# Substitutions in an antibody Fv against orotidine 5'-phosphate decarboxylase

Target, orotidine 5'-phosphate decarboxylase from Rhodobacterales: MQTIRLGDVRYNAQIGAFEARVDVDRNGTTYRYPCQVAGPIDMDSGHVRAGLTRHAMRMSDSGASLWSHL

Starting Fv, numbered sequentially along each chain: VH: QVQLQQSGAELMKPGASVKISCKSTGYTFTNSSMEWIKQRPGHGLEWIGEIYPRNGIKNYNEKFKGKATFTADTSSNTAYMQLSSLTFEDSAVYYCARSNPLSPFGPSDYWGQGTSVTVSS VL: DIVMTQSPSSLSASLGGRVTITCKASQDVLNFVGWYQHRPGKGPRLLIHYSNILQPGIPSRFSGGGSGRDYSFNISNLEPEDIATYYCLQELSVDTFGGGTKLEIK

Predicted starting complex, target first:
């Protein structure tokens, strides 16, 4: 079972994306991923949180290296 | 408009290797991932894996590790998949598809036309 | 891997009718489900993404819904061009497809 916790969300206008550090608890260890989701600054906050969660989940499933270099 | 153009059909012998190309137009190649999907008759669709052309990082379905190898050429906006040690089970249609990993919806929204690989002795 | 259990595996329906296809995920996929149409001789076409968002250019007679582990896909006013195999796909983590539903028009 994975537990996901989002850090503070901020908008990076230079890349047009929301950013946050996302913690994923996996097998008793917490991994922190730098996550992003592209979209307009007025994008629905629920969609922003969902996108950041998806990014973290995919990094966690890929062994943490795949998405961290984006 | 976004288009993914795949290389043509291949007739191969068991034990050989084949390389399939997927040329992208209509978007910034390095802003999206490229996925590869297998469709064998009677078996539906199987995800093989993905490559991120910006940095060359790859994610393989465990079932296809050692079988499939992805590369990308950012100068020609072309992704490649090589299948090694071909067997009859590798006879299938193979698709490339685009996905944007930074989008909250990230769907595989554009697909190539498919490349038929036939393995026969 | 997240398993997508798609039902039914095949179905037959009348022109102008309505069909429903379902997918059950082995865990919550947070609405990251797409629905694809695959006609013989063509590449798959995305119809619905994020469980219920219709792709541009896709007729509104296609719809999707659900949440958590349970997702559904509907086609109303069936037309001959709807003869195809339909797939669900989860995209929350390593992509996995449902087994497909072959639709025939009787």
């Amino acid at each position: 079972m994975q537990t996901i916790r989002l850090g503070d969300v901020r908008y990076n206008a230079q890349i047009g994306a929301f950013e946050a550090r996302v913690d994923v608890d996996r097998n008793g260890t917490t991994y922190r991923y730098p996550c992003q989701v592209a979209g307009p600054i007025d994008m629905d906050s629920g969609h922003v949180r969902a996108g950041l969660t998806r990014h973290a989940m995919r990094m966690s499933d890929s062994g943490a290296s795949l998405w961290s270099h984006l | 408009q976004v288009q993914l153009q795949q290389s043509g059909a291949e007739l191969m012998k068991p034990g050989a290797s084949v390389k399939i190309s997927c040329k992208s137009t209509g978007y910034t190649f390095t802003n999206s991932s490229m996925e590869w999907i297998k469709q064998r008759p009677g078996h539906g669709l199987e995800w093989i894996g993905e490559i991120y052309p910006r940095n060359g990082i790859k994610n393989y379905n465990e079932k296809f590790k050692g079988k499939a190898t992805f590369t990308a050429d950012t100068s020609s906006n072309t992704a490649y998949m090589q299948l090694s040690s071909l067997t009859f089970e590798d006879s299938a249609v193979y698709y490339c598809a685009r996905s944007n990993p930074l989008s909250p919806f990230g769907p595989s929204d554009y697909w190539g036309q498919g490349t038929s690989v036939t393995v026969s002795s | 891997d997240i398993v997508m259990t798609q039902s039914p595996s095949s179905l037959s329906a009348s022109l102008g009718g309505r069909v429903t296809i379902t997918c059950k995920a082995s865990q919550d996929v947070l609405n990251f489900v797409g629905w694809y149409q695959h006609r013989p001789g063509k590449g798959p076409r995305l119809l619905i993404h994020y469980s219920n968002i219709l792709q541009p250019g896709i007729p509104s007679r296609f719809s999707g819904g659900g949440s958590g582990r349970d997702y559904s896909f509907n086609i109303s006013n069936l037309e001959p061009e709807d003869i195809a195999t339909y797939y669900c796909l989860q995209e929350l983590s390593v992509d996995t497809f449902g087994g497909g539903t072959k639709l025939e028009i009787k």

None of these antibodies has been made or assayed; all structures and binding effects are predictions.

## Round 1: heavy-chain tyrosine 52 to phenylalanine and phenylalanine 105 to alanine; light-chain leucine 92 to lysine

The model reports impaired binding for these substitutions. In the starting baseline, heavy-chain Tyr52 rests against target Leu66, Trp67 and Leu70, heavy-chain Phe105 against target His47, and light-chain Leu92 against target Arg54 and Met57. The variant cannot be placed reliably, so lost ring packing and repulsion between lysine and arginine are only possible causes.

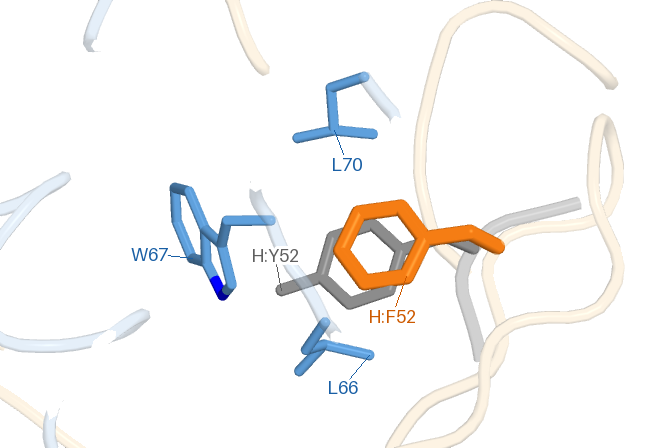
Heavy-chain tyrosine 52 (old, gray) to phenylalanine (new, orange), overlaid on the baseline pose, with target Leu66, Trp67 and Leu70 (blue). These views use one predicted model apiece and draw its polar contacts as dashes; the text goes by what most predictions agree on, which may be fewer bonds.

## Round 2: heavy-chain asparagine 59 to leucine; light-chain phenylalanine 32 to aspartate and leucine 92 to tryptophan

The computed call on this set is unfavorable, and the baseline stays. Heavy-chain Asn59 originally touches target Leu66, while light-chain Phe32 and Leu92 cover target Ala50, Arg54 and Met57. No dependable pose emerges, but aspartate may give up nonpolar cover, and tryptophan may crowd this helix.

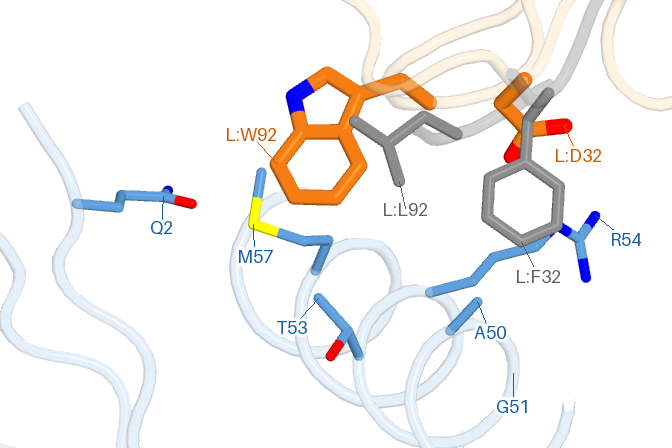
Light-chain leucine 92 to tryptophan and phenylalanine 32 to aspartate, overlaid on the baseline pose, with target Ala50, Arg54 and Met57.

## Round 3: heavy-chain tyrosine 52 to methionine; light-chain leucine 30 to threonine

Following these substitutions, the modelled complex shows greatly impaired binding. They remove the heavy-chain ring beside target Trp67 and shorten the light-chain side chain lying on target Thr53. Either could loosen packing, though the new geometry is uncertain. Neither is kept.

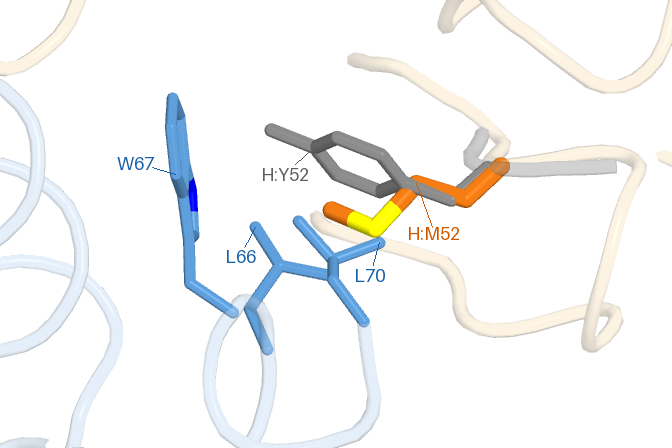
Heavy-chain tyrosine 52 to methionine, overlaid on the baseline pose, with target Leu66, Trp67 and Leu70.

## Round 4: heavy-chain serine 99 to threonine and serine 103 to alanine

This pair is predicted to yield a much looser binder and is dropped. In heavy-chain CDR3, Ser99 has no lasting target contact, and Ser103 only grazes target Val37 and Arg54. The variant lacks a reliable pose, and these contacts do not explain the loss.

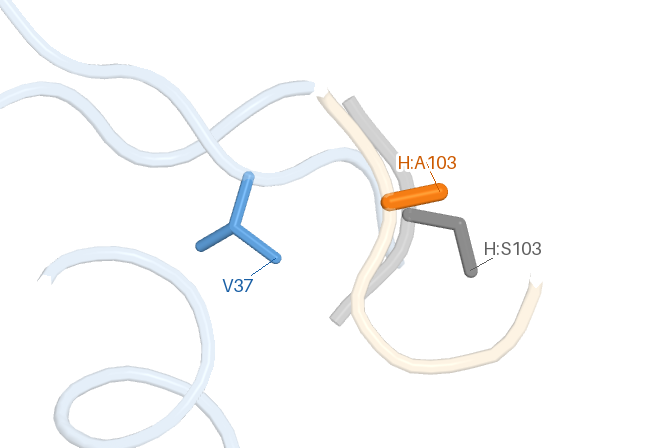
Heavy-chain serine 103 to alanine, with target Val37.

## Round 5: heavy-chain phenylalanine 105 to tyrosine

The expected effect is weaker binding, so heavy-chain Phe105 stays. Its ring lies against target His47, and tyrosine adds only a hydroxyl. That group may be hard to fit or bury here, although no trustworthy pose shows this.

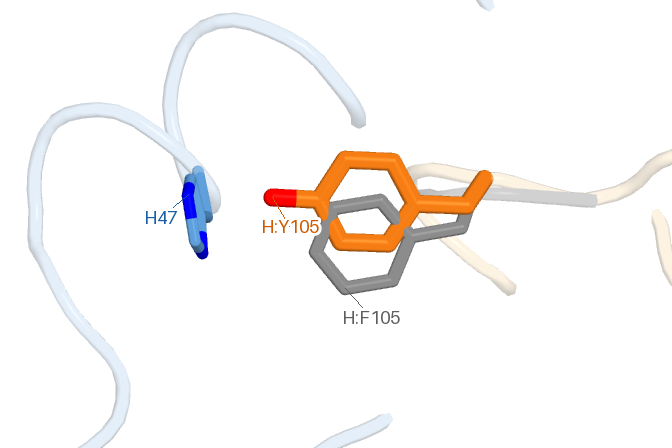
Heavy-chain phenylalanine 105 to tyrosine, with target His47.

## Round 6: heavy-chain lysine 58 to isoleucine and proline 107 to alanine; light-chain glutamate 91 to tyrosine

The model reports greatly improved binding, and all three substitutions enter the baseline. Light-chain Tyr91, in CDR3, keeps glutamate's backbone hydrogen bonds to target Arg54 and Arg58 and adds packing against Arg54, whose flat guanidinium group can suit an aromatic neighbor. Heavy-chain Ile58 brushes target Leu66, where lysine made no stable contact, and heavy-chain position 107 remains out of steady contact. The credit cannot be divided.

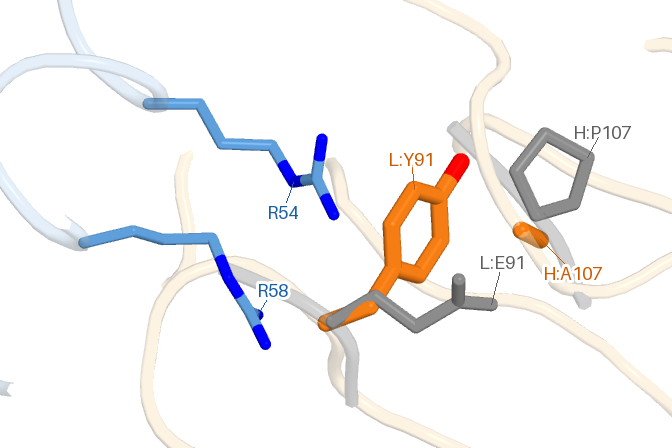
Light-chain glutamate 91 to tyrosine and heavy-chain proline 107 to alanine, with target Arg54 and Arg58.

## Round 7: light-chain tyrosine 91 to aspartate and serine 93 to phenylalanine

The computed call is strongly unfavorable, and the baseline holds. Light-chain Asp91 trades packing on target Arg54 for a salt bridge. Light-chain Phe93 gains packing on target Met57 and a backbone hydrogen bond to target Arg58, but loses serine's hydrogen bond to target Asp61. The new contacts apparently fail to repay the lost ones.

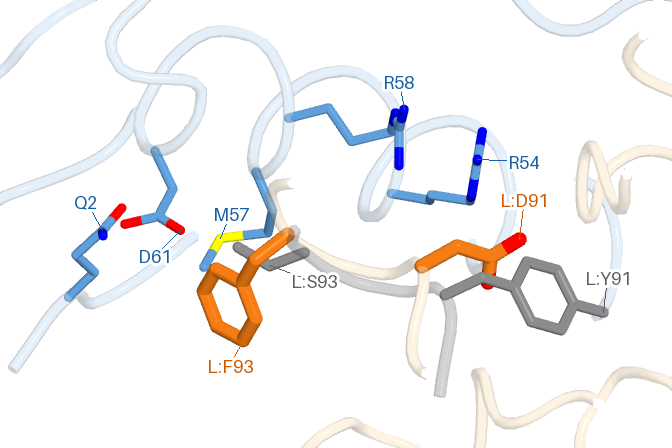
Light-chain serine 93 to phenylalanine and tyrosine 91 to aspartate, with target Arg54, Met57, Arg58 and Asp61.

## Round 8: heavy-chain phenylalanine 105 to leucine; light-chain tyrosine 50 to aspartate

With this pair, the complex shows severely impaired predicted binding, and both are discarded. The two original rings meet target His47, and light-chain Tyr50 also covers target Ala50. Removing both plausibly strips that patch of aromatic packing, though the variant's placement is unresolved.

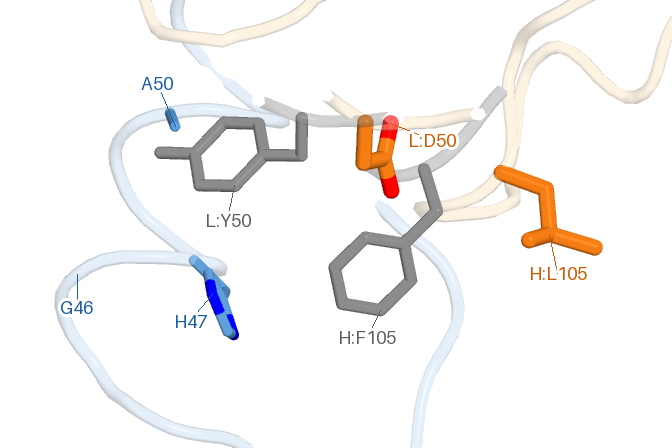
Light-chain tyrosine 50 to aspartate and heavy-chain phenylalanine 105 to leucine, with target Gly46, His47 and Ala50.

## Round 9: heavy-chain serine 33 to alanine; light-chain valine 94 to arginine

These substitutions yield a tighter predicted binder and are carried forward. Light-chain Val94 only skims target Arg58 and Asp61, whereas arginine engages Asp61 through a salt bridge, hydrogen bonds and packing. Heavy-chain Tyr52 and Asn59 also gain hydrogen bonds to target Arg58. Charge pairing is a plausible explanation, but heavy-chain position 33, without steady contact before or after, could contribute indirectly.

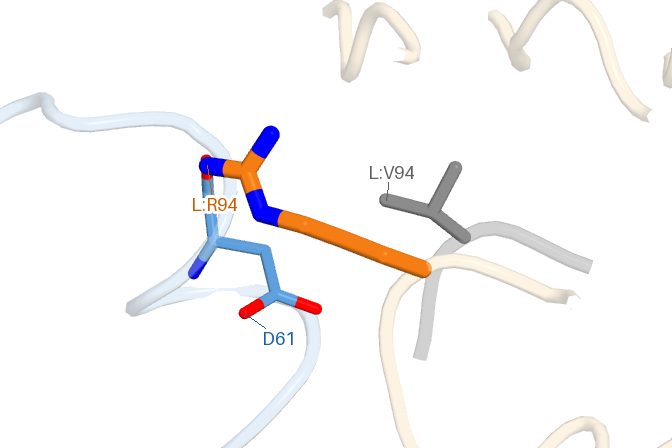
Light-chain valine 94 to arginine, with target Asp61.

## Round 10: heavy-chain serine 99 to threonine

Binding is expected to get stronger, and threonine joins the baseline. Neither side chain holds a target contact, but heavy-chain Phe105 now also reaches target Val37, Met43 and Gly51. Meanwhile, heavy-chain Tyr52 loses its bond to target Arg58, and heavy-chain Leu102 releases target Gln36 and Ala38.

The branched threonine may reshape CDR3 and seat the ring better. Round 4's loss may therefore reflect heavy-chain Ala103, the pairing, or the different baseline.

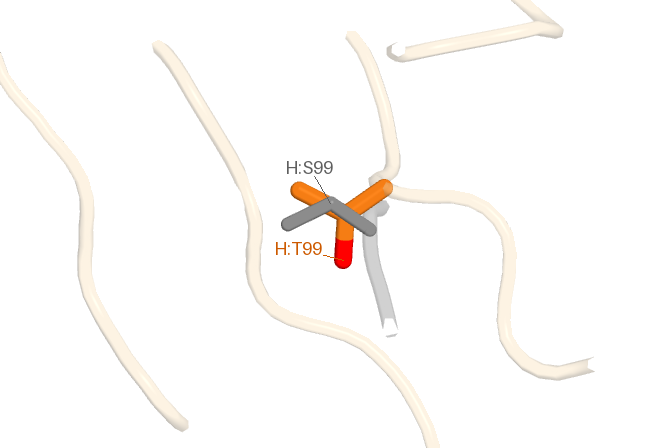
Heavy-chain serine 99 to threonine, with no target residue near enough to draw.

## Round 11: light-chain phenylalanine 32 to arginine and leucine 92 to phenylalanine

The model reports greatly impaired binding, leaving the baseline unchanged. Both original residues lean on target Arg54. A second arginine could repel it, and the bulkier phenylalanine may fit poorly, but no credible pose is available to check either idea.

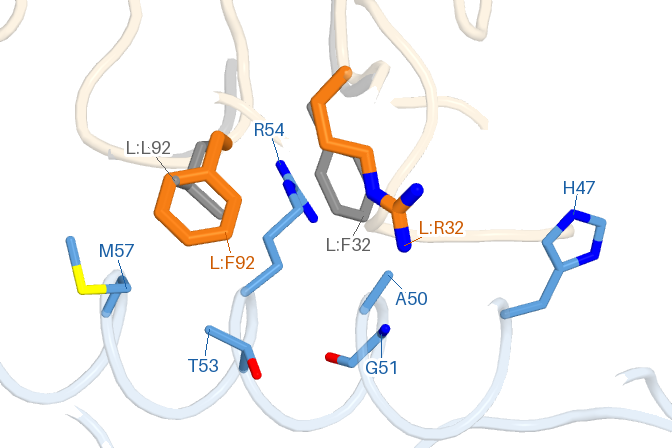
Light-chain leucine 92 to phenylalanine and phenylalanine 32 to arginine, overlaid on the baseline pose, with target Ala50, Arg54 and Met57.

## Round 12: heavy-chain phenylalanine 105 to leucine

The computed call is unfavorable, so phenylalanine remains. Its ring spans target Val37, Met43, His47 and Gly51, while leucine retains only His47. Hydrophobicity alone seems insufficient for a site that suits a broad, flat side chain.

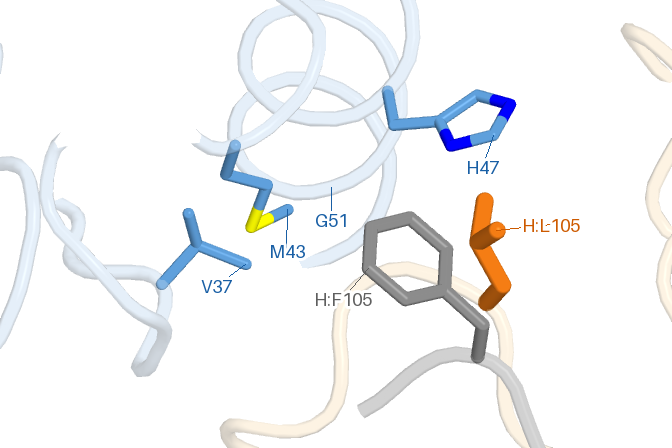
Heavy-chain phenylalanine 105 to leucine, with target Val37, Met43, His47 and Gly51.

## Round 13: heavy-chain phenylalanine 105 to leucine; light-chain phenylalanine 32 to tyrosine

After these substitutions, modelled binding is severely impaired, and neither is retained. The loss exceeds that from leucine alone, suggesting that a hydroxyl is unwelcome where light-chain Phe32 meets target Ala50 and Arg54. The new contacts cannot be assigned with confidence.

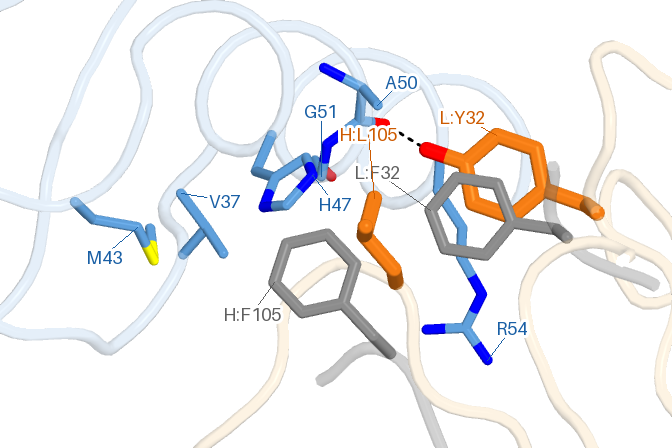
Light-chain phenylalanine 32 to tyrosine and heavy-chain phenylalanine 105 to leucine, with target His47, Ala50 and Arg54.

## Round 14: heavy-chain phenylalanine 105 to leucine; light-chain tyrosine 91 to histidine

This combination yields a far looser predicted binder and is set aside. Light-chain His91 preserves the backbone bonds to target Arg54 and Arg58, but the antibody shifts. Heavy-chain Leu105 reaches only target His47 and Ala50, and light-chain Leu30 leaves target Thr53. Comparison with round 12 suggests that histidine adds to leucine's cost.

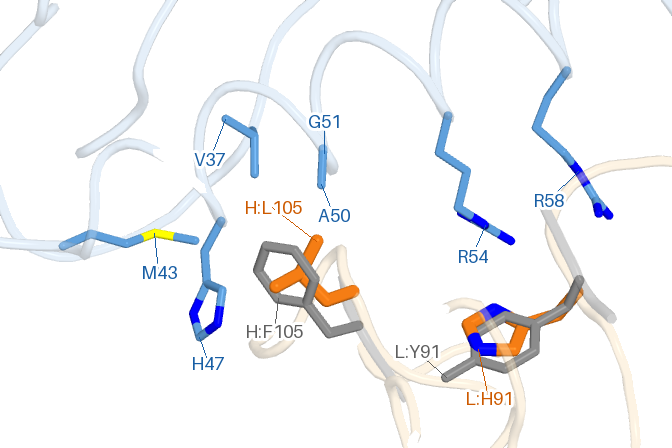
Heavy-chain phenylalanine 105 to leucine and light-chain tyrosine 91 to histidine, with target His47, Ala50, Arg54 and Arg58.

## Round 15: heavy-chain asparagine 59 to histidine; light-chain leucine 30 to phenylalanine and tyrosine 91 to glutamate

The expected effect is much weaker binding, and the baseline stands. Heavy-chain His59 keeps contact with target Asp61 and Ser62 and adds a hydrogen bond to the backbone of target Arg58. Light-chain Glu91 retains the backbone bonds. However, light-chain Phe30 loses leucine's hold on target Ala50 and Thr53, and heavy-chain Phe105 leaves target Val37 and Met43. Lost packing may outweigh the added bond.

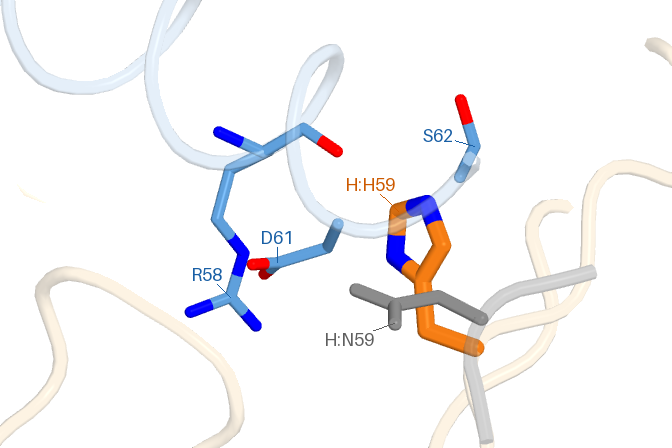
Heavy-chain asparagine 59 to histidine, with target Arg58, Asp61 and Ser62.

## The resulting design

The best design is the round 10 baseline: VH: QVQLQQSGAELMKPGASVKISCKSTGYTFTNSAMEWIKQRPGHGLEWIGEIYPRNGIINYNEKFKGKATFTADTSSNTAYMQLSSLTFEDSAVYYCARTNPLSPFGASDYWGQGTSVTVSS VL: DIVMTQSPSSLSASLGGRVTITCKASQDVLNFVGWYQHRPGKGPRLLIHYSNILQPGIPSRFSGGGSGRDYSFNISNLEPEDIATYYCLQYLSRDTFGGGTKLEIK

It carries heavy-chain Ala33, Ile58, Thr99 and Ala107 with light-chain Tyr91 and Arg94. Its predicted binding is far better than the starting Fv's, and its interface is modelled confidently.

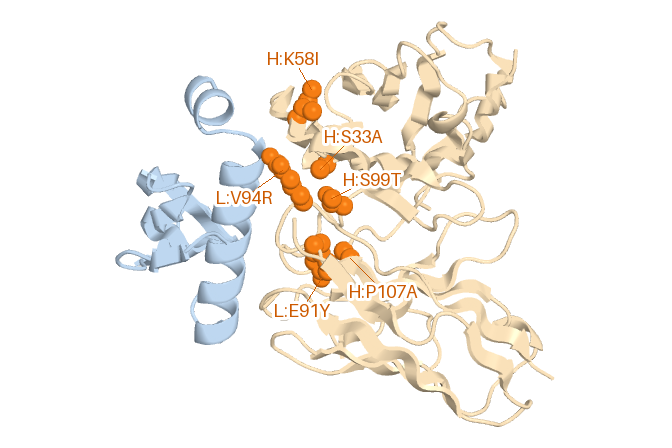
The final complex, with the target pale blue, the antibody pale orange and the substituted side chains as orange spheres.

## What this target wants from a binder

The predictions favor phenylalanine at heavy-chain position 105, against target Val37, Met43, His47 and Gly51, with heavy-chain Thr99 apparently helping indirectly. They also favor keeping aromatic and aliphatic cover from target His47 to Met57, supplied by light-chain Leu30, Phe32, Tyr50 and Leu92.

At the charged patch, the preferred model pairs target Arg58 with acidic heavy-chain Glu50 and light-chain Asp95, neither of which is varied here. Target Asp61 takes the small, polar light-chain Ser93 and the basic light-chain Arg94. Light-chain position 91 bonds through its backbone, and the best designs carry tyrosine there.

The predictions argue against leucine or tyrosine at heavy-chain position 105. Less directly, because the evidence comes from combined substitutions, they discourage charged replacements for the light-chain aromatics, a hydroxyl on light-chain Phe32, and bulky rings at light-chain positions 30, 92 and 93. They favor preserving existing packing over trading it for an extra polar bond.